Researcher: The target is a monooxygenase from Actinomycetes, possibly a single domain of it. Its site combines helices, strands and loops, with many nonpolar side chains. The binder is a nanobody, numbered sequentially rather than by an antibody scheme.

Target: MWAVIGVWDIDADAIEPLRDQLTLMASSKIGLPGFVHGTWTRDGHMIQVYADEADARRYHQAMIDQGAVEPPGVRNVVWAVAEVGAESDASGWTDRAGQHHPPTTSPEPPG

Starting nanobody: QVQLQESGGGLVAAGGSLRLSCAASGNLFPGMLVGWYRQAPGKERELVASIVGIDLTDYADSVKGRFTISRDNAKNTVYLAMASLKPEDTAVYYCAAVLVLPFARSSMRGYPYKYWGQGTQVTVSS

Structure prediction before any mutation:
């Protein structure tokens, strides 16, 4: 899996108006080829995970090509593609190959 | 780069129906915000309907209950089903699309669409 990572520096008074747009941003990604999941923080961070490198790089480049205009009080700090090393949630964790590992009762510490 | 092509316009009697199609090029079209605009002679272009994601839709008040926007991602196409057509629906209809910006401050109705089709004429006779 491959991630597209966005980090913005957002003025405190710009955050509240952006909150209403987070649902639009999140829902718009569901139809994208290879989209797996995404998270958008209210204070300017984003990660979107794609099934393979080509899908992540296509989205990353398309936003550059479209020429997104930053609104007042918003400055891009990071716009990058990176390979996912691992993921976890409350149901377990997912390794680099996409295999899910459910929670265990007490894993023995590595020796 | 996305190219959009409208079809399905024509002449129809009042009370009739038409379905407009917007066929798109590009792998990212399924994830785009897509809107139908119309422009009647001497009037400003207005948003008629829009769709993003699976089923998040918005409609102009003048067409609610008569028009339905839908998408078929397997065909890379968005449709506008128009029913109970009135002479005031006469216009050139345009398809528009954009990838949603990471931190857009615009609502769906004022969204800055990037890609536009050539338009298709709909004429509703009284």
């Amino acid at each position: 899996m491959w991630a597209v990572i966005g980090v913005w520096d957002i003025d405190a008074d710009a955050i509240e108006p952006l909150r209403d747009q987070l649902t639009l941003m999140a829902s718009s990604k569901i139809g994208l080829p290879g989209f797996v999941h995404g998270t958008w923080t209210r204070d300017g961070h984003m990660i979107q995970v794609y099934a393979d490198e080509a899908d992540a790089r296509r989205y990353h480049q398309a936003m550059i090509d479209q020429g997104a205009v930053e609104p007042p009080g918003v400055r891009n700090v990071v716009w990058a593609v990176a390979e996912v090393g691992a993921e976890s949630d409350a149901s377990g964790w997912t390794d680099r190959a996409g295999q899910h590992h459910p929670p265990t009762t007490s894993p023995e510490p590595p020796g | 780069q996305v190219q959009l092509q409208e079809s399905g316009g024509g002449l129809v009697a009042a009370g009739g129906s038409l379905r407009l199609s917007c066929a798109a090029s590009g792998n990212l079209f399924p994830g785009m915000l897509v809107g139908w605009y119309r422009q009647a002679p001497g009037k400003e272009r207005e948003l008629v309907a829009s769709i993003v994601g699976i089923d998040l839709t918005d409609y102009a008040d003048s067409v609610k209950g008569r028009f339905t926007i839908s998408r078929d991602n397997a065909k890379n196409t968005v449709y506008l089903a128009m029913a109970s057509l009135k002479p005031e629906d006469t216009a050139v209809y345009y398809c528009a699309a954009v990838l949603v910006l990471p931190f857009a401050r615009s609502s769906m109705r004022g969204y800055p669409y990037k890609y536009w089709g050539q338009g298709t004429q709909v004429t509703v006779s009284s």

Modeller: All structures and binding effects here are computed predictions, not experimental results. The nanobody's CDR3 loop supplies most of the interface, with P102 and F103 against target W8 and nearby hydrophobic residues. CDR1 and CDR2 lie mainly along target L24 to L32. Each design is compared with its parent, the best design so far.

Researcher: What do L99V and P102L in CDR3 do?

Modeller: They are predicted to impair binding, so the parent stays. Binder L99 rests on target A62 and M63, and P102 on W8 and M63. The variant cannot be placed reliably, so its contacts offer no explanation.

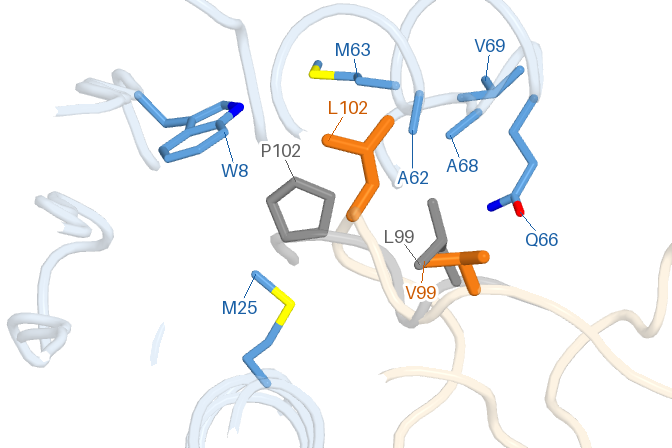
L99V and P102L near target W8, A62 and M63, with old side chains gray, new ones orange and target residues blue. Throughout, dashed lines are the polar contacts of just the one model drawn; the text follows the consensus of the predictions, so the two can differ.

Researcher: And A104S with Y111D, also in CDR3?

Modeller: The ranking is about level, and neither is kept. Binder S104 gains a backbone hydrogen bond to target Q21, while D111 gives up the tyrosine's packing on target L24. Gains and losses may cancel.

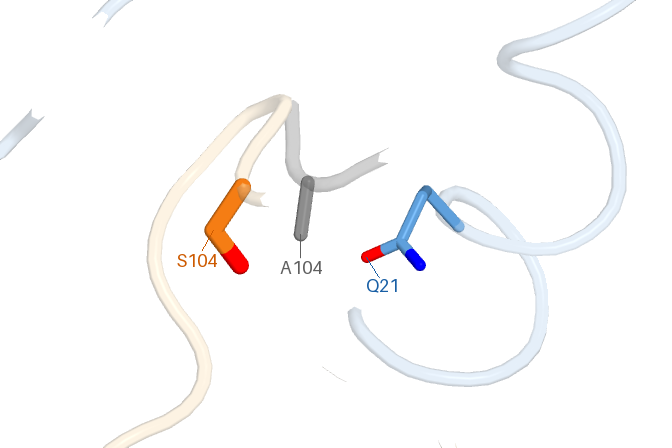
A104S beside target Q21.

Researcher: How about L101R and R105Y in that loop?

Modeller: This design ranks better and becomes the parent. Arginine's long chain keeps the contact with target A68 and adds M63, while binder P102 shifts from target M63 to M25 and M46. Y105 only grazes the target, losing contacts with its P71 and P72. The loop may sit better overall, but neither change can be credited alone.

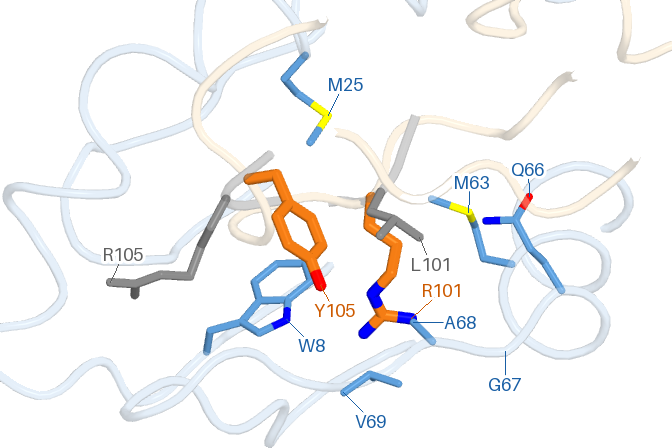
L101R and R105Y with target M25, M63 and A68.

Researcher: What about G31H in CDR1 with S106A in CDR3?

Modeller: Binding is predicted to weaken, and both are dropped. H31 hydrogen-bonds to target K29 and lies against L32 and Y50, but binder L28 and P30 lose contacts with target L32 and G31. The added bulk may displace its neighbours. Binder position 106 makes little contact either way.

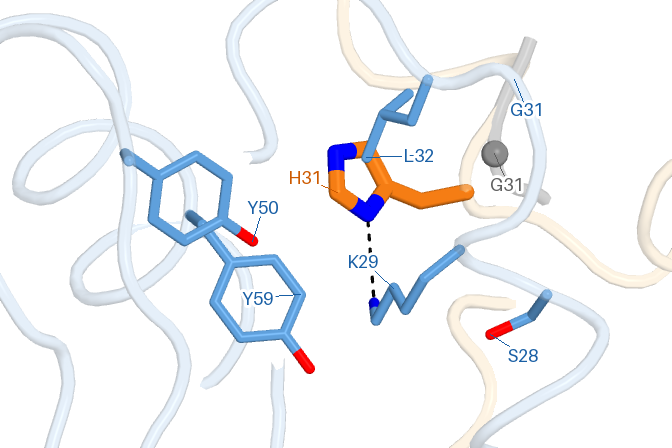
G31H near target K29, L32 and Y50.

Researcher: And V52M in CDR2 with R101Y?

Modeller: Predicted binding is essentially unchanged, so the parent stands. M52 covers target L24 and S28 as valine does. Y101 hydrogen-bonds to target W8 and E70, but binder P102 trades target M25 and M46 for W40 and M63, possibly offsetting that gain.

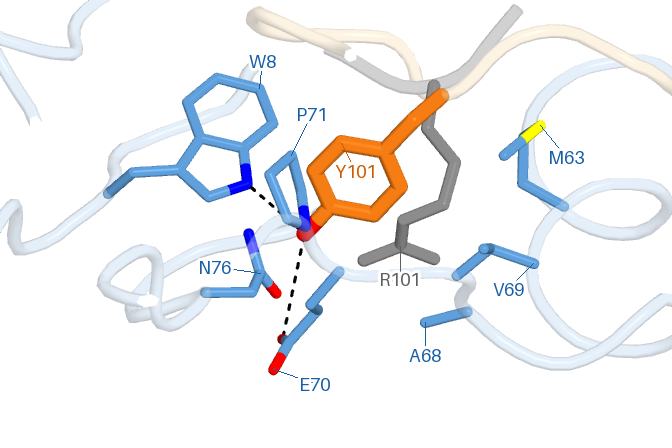
R101Y near target W8, A68 and E70.

Researcher: What follows from G31S with A104L?

Modeller: The pair ranks worse and is discarded. S31 adds a backbone-to-backbone hydrogen bond with target S28 and contact with L32, while L104 bonds through its backbone to target Q21. These gains do not explain the decline.

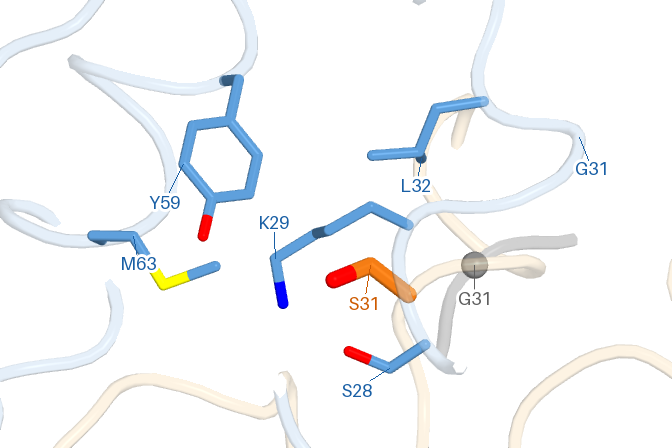
G31S beside target S28 and L32.

Researcher: How do V100I and F103Y in CDR3 fare?

Modeller: They are predicted to strengthen binding, and both carry forward. Y103 stays in the pocket lined by target W8, I10, L22 and W40, adding hydrogen bonds to the backbone of target T41 and H45. Its hydroxyl plausibly satisfies polar groups within an otherwise greasy pocket. I100 keeps target M25 and the backbone bond to K29 but leaves L24 and S28; its share is unresolved.

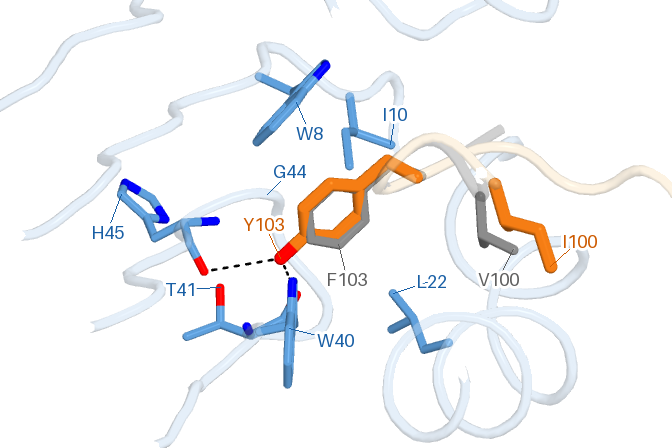
F103Y and V100I with target W8, W40, T41 and H45.

Researcher: What about R101F and S107P, both in CDR3?

Modeller: This design ranks worse and is set aside. F101 leans on target E70, losing arginine's packing on A68 and hydrogen bond to the M63 backbone. P107 loses serine's faint contact with target Q21. Either the missing bond or a stiffer loop could matter.

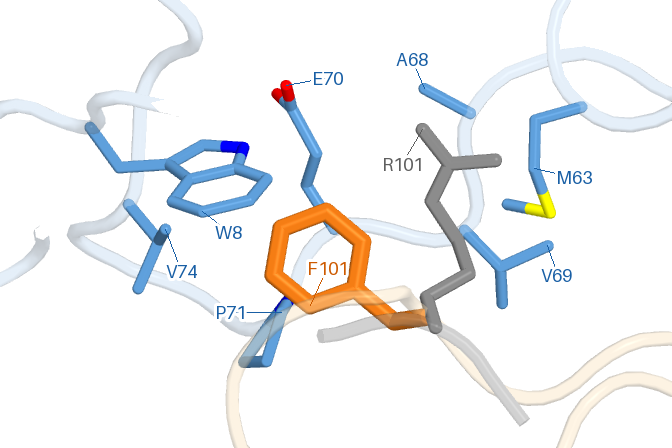
R101F near target M63, A68 and E70.

Researcher: And L28D in CDR1 with P102K?

Modeller: They are predicted to impair binding severely, and neither is retained. In the parent, L28 lies against target L32, R58 and Y59, and P102 against W8, M25 and M46. No dependable pose emerges for the variant, but burying charges at these packed positions is probably costly.

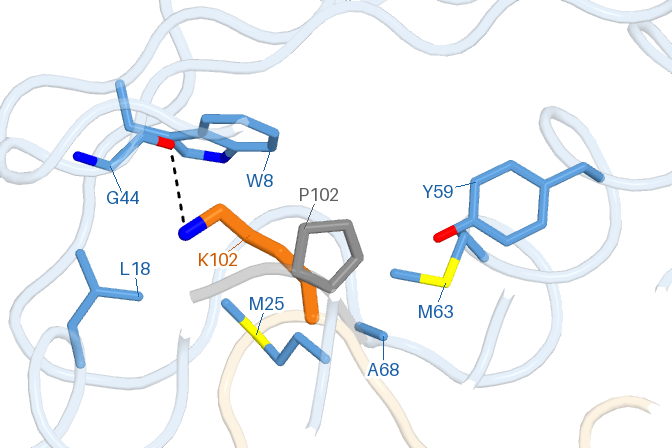
P102K with target W8, M25 and M63.

Researcher: What does G31N do alongside Y115F, at the end of CDR3?

Modeller: The design ranks worse, leaving the parent in place. N31 meets target L32, but binder L28 loses that contact and I100 loses its backbone bond to target K29, suggesting crowding. Either ring at binder position 115 only brushes target Q66.

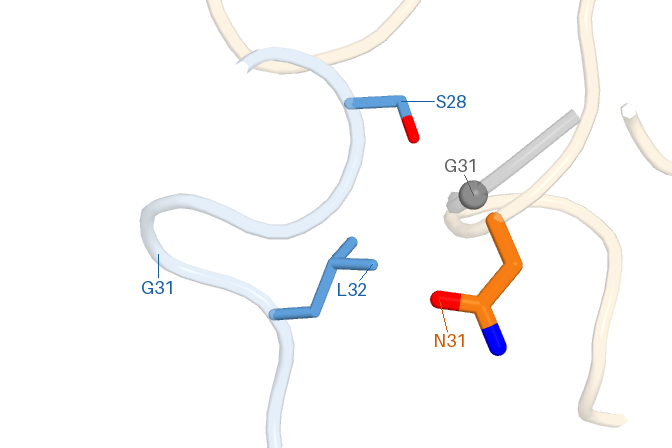
G31N near target S28, G31 and L32.

Researcher: And Y115F with V98A in CDR3?

Modeller: That pair is predicted to weaken binding too, and is dropped. Both positions skim target Q66 before and after, while binder L28 loses target Y59. The contacts explain little, though these residues may support the loop's shape.

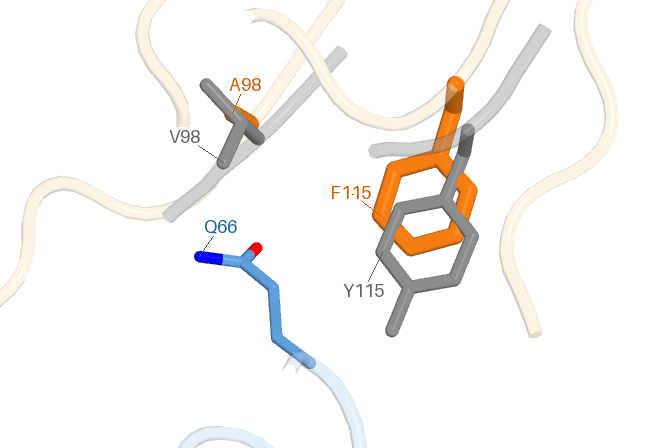
V98A and Y115F beside target Q66.

Researcher: How about L99Y with Y105I?

Modeller: It ranks worse, so neither is adopted. Y99 keeps leucine's contacts and adds packing on target A62 and Q66. In this parent, Y105 lies against target P17, L18, Q21 and P71 and hydrogen-bonds to the P72 backbone, whereas I105 reaches only Q21 and L24. Losing that broad ring and its hydroxyl may be the cost.

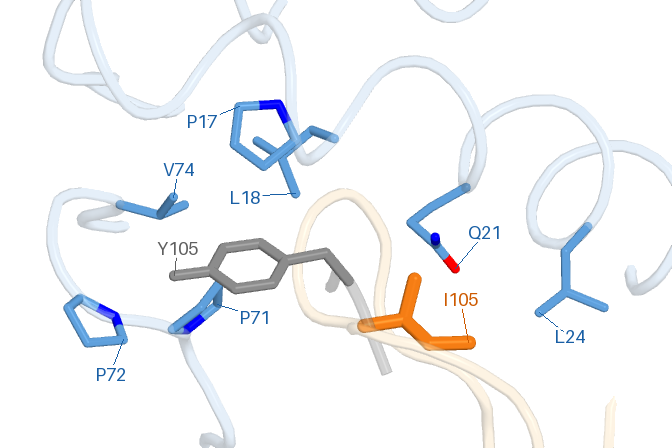
Y105I near target P17, Q21, L24 and P71.

Researcher: What happens with R101I and P102K?

Modeller: Binding is predicted to weaken greatly, and the parent stays. The variant has no trustworthy pose. Isoleucine cannot replace arginine's side-chain bond to the target M63 backbone, and lysine presumably suits target W8, M25 and M46 less well than compact, nonpolar proline.

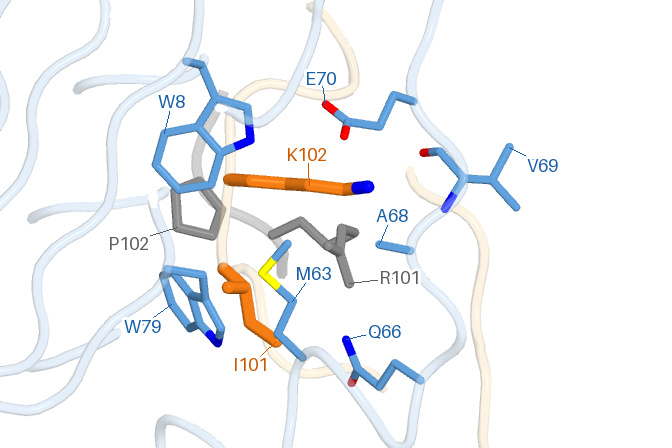
R101I and P102K with target W8, M63 and A68.

Researcher: And P102N with Y103R?

Modeller: This ranks far worse and is rejected. Its placement is too uncertain to assign contacts. Both rings that nestle against target W8 give way to flexible polar side chains, which probably fill this hydrophobic region poorly.

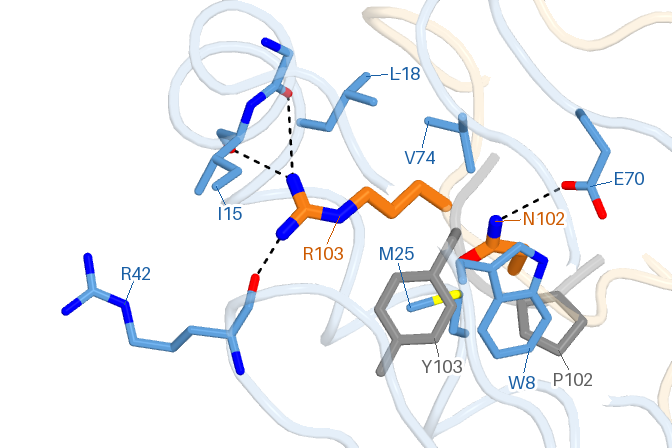
P102N and Y103R with target W8, L18 and M25.

Researcher: What about L28V with L56Y in CDR2?

Modeller: The ranking hardly moves, and the parent is retained. V28 keeps target L32 and exchanges R58 and Y59 for A62. Y56 settles on target L24, which leucine scarcely reaches. A smaller nonpolar residue at binder position 28 seems tolerable in this pairing.

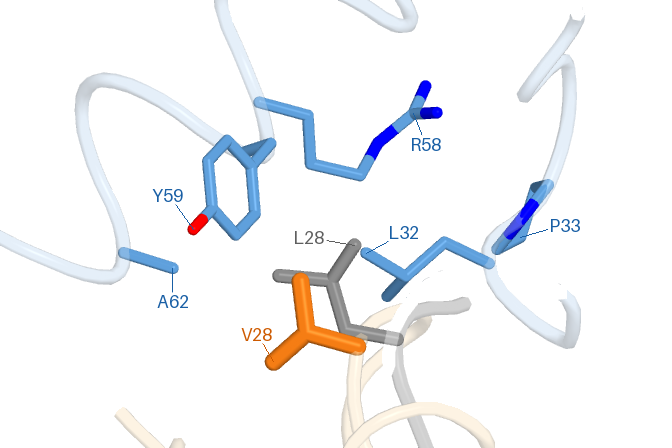
L28V near target L32, R58, Y59 and A62.

Researcher: How do P30G in CDR1 and G53Q in CDR2 fare?

Modeller: Together they are predicted to improve binding, giving a new parent. G30 largely releases proline's contact with target G31, while Q53 reaches target I30 from a position with no stable contact before. Binder V52 adds target S27 and L99 regains A62, though L28 loses target Y59. Glutamine's reach, glycine's flexibility or both may help.

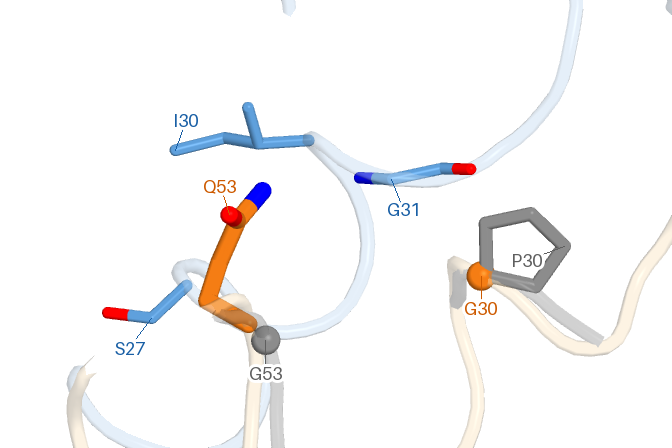
P30G and G53Q with target S27, I30 and G31.

Researcher: And Q53Y with L99H?

Modeller: The design ranks far worse and is discarded. Y53 still touches target I30. H99 keeps target M63 and the backbone bond to Q66, but packs against Q66 in place of A62. Binder R101 loses packing on target M63, and Y105 on P17 and L18. The more polar histidine may unsettle CDR3, although its effect is not isolated.

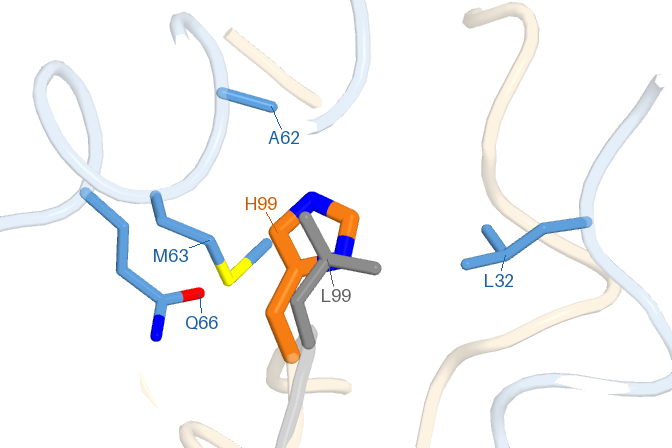
L99H beside target A62, M63 and Q66.

Researcher: What about I54D in CDR2 with Y103F?

Modeller: They are predicted to impair binding, so the parent stands. Neither residue at binder position 54 holds a stable target contact here. F103 fills the same pocket but lacks the bonds to the backbone of target T41 and H45. That supports a role for the hydroxyl, without excluding a cost from the new charge.

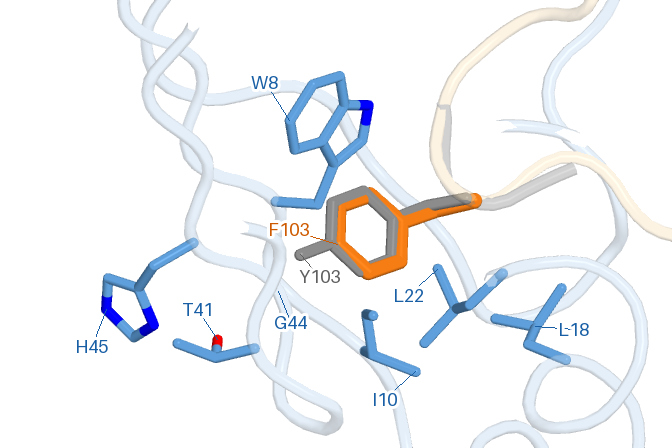
Y103F among target W8, T41 and H45.

Researcher: And L28D with P102R?

Modeller: Binding is predicted to weaken sharply, and neither is kept. The parent's L28 sits against target L32 and R58, and its P102 against W8, M25 and M46. The variant yields no reliable pose, so a penalty for burying charge remains an inference.

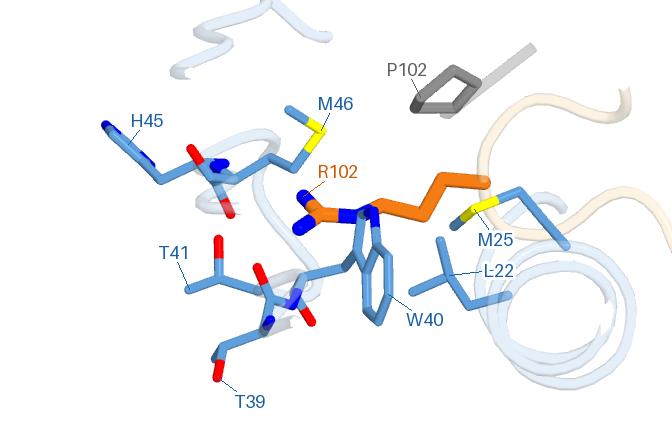
P102R laid onto the earlier design's pose, near target M25, W40 and M46.

Researcher: Which design is best overall?

Modeller: The one carrying P30G, G53Q, V100I, L101R, F103Y and R105Y. It ranks far better than the start, with moderate confidence in its predicted interface.

Final nanobody: QVQLQESGGGLVAAGGSLRLSCAASGNLFGGMLVGWYRQAPGKERELVASIVQIDLTDYADSVKGRFTISRDNAKNTVYLAMASLKPEDTAVYYCAAVLIRPYAYSSMRGYPYKYWGQGTQVTVSS

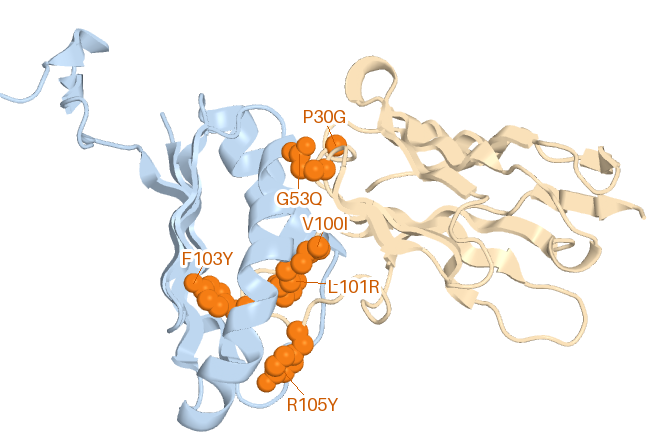
The final complex, with the target pale blue, the binder pale orange and side chains that differ from the start as orange spheres.

Researcher: What does this target want from a binder?

Modeller: The predictions favor a CDR3 anchored by proline at 102, against target W8, M25 and M46, and tyrosine at 103, filling the hydrophobic pocket while bonding to the backbone of target T41 and H45. Around these, they favor aliphatic residues at 99 and 100, and tyrosine at 105 against target P17, L18 and P71. Arginine at 101 combines packing with a salt bridge to target E70 in the final model, though tyrosine there ranks similarly in one pairing. Outside CDR3, they favor a nonpolar residue at 28, and glycine at 30 together with glutamine at 53.

Because the changes come in pairs, each preference is an inference. The clearest thing to avoid is replacing binder P102, especially with a charged or polar residue. Every design that replaces binder L99 or adds a side chain at binder G31 also ranks worse, even when it makes new contacts.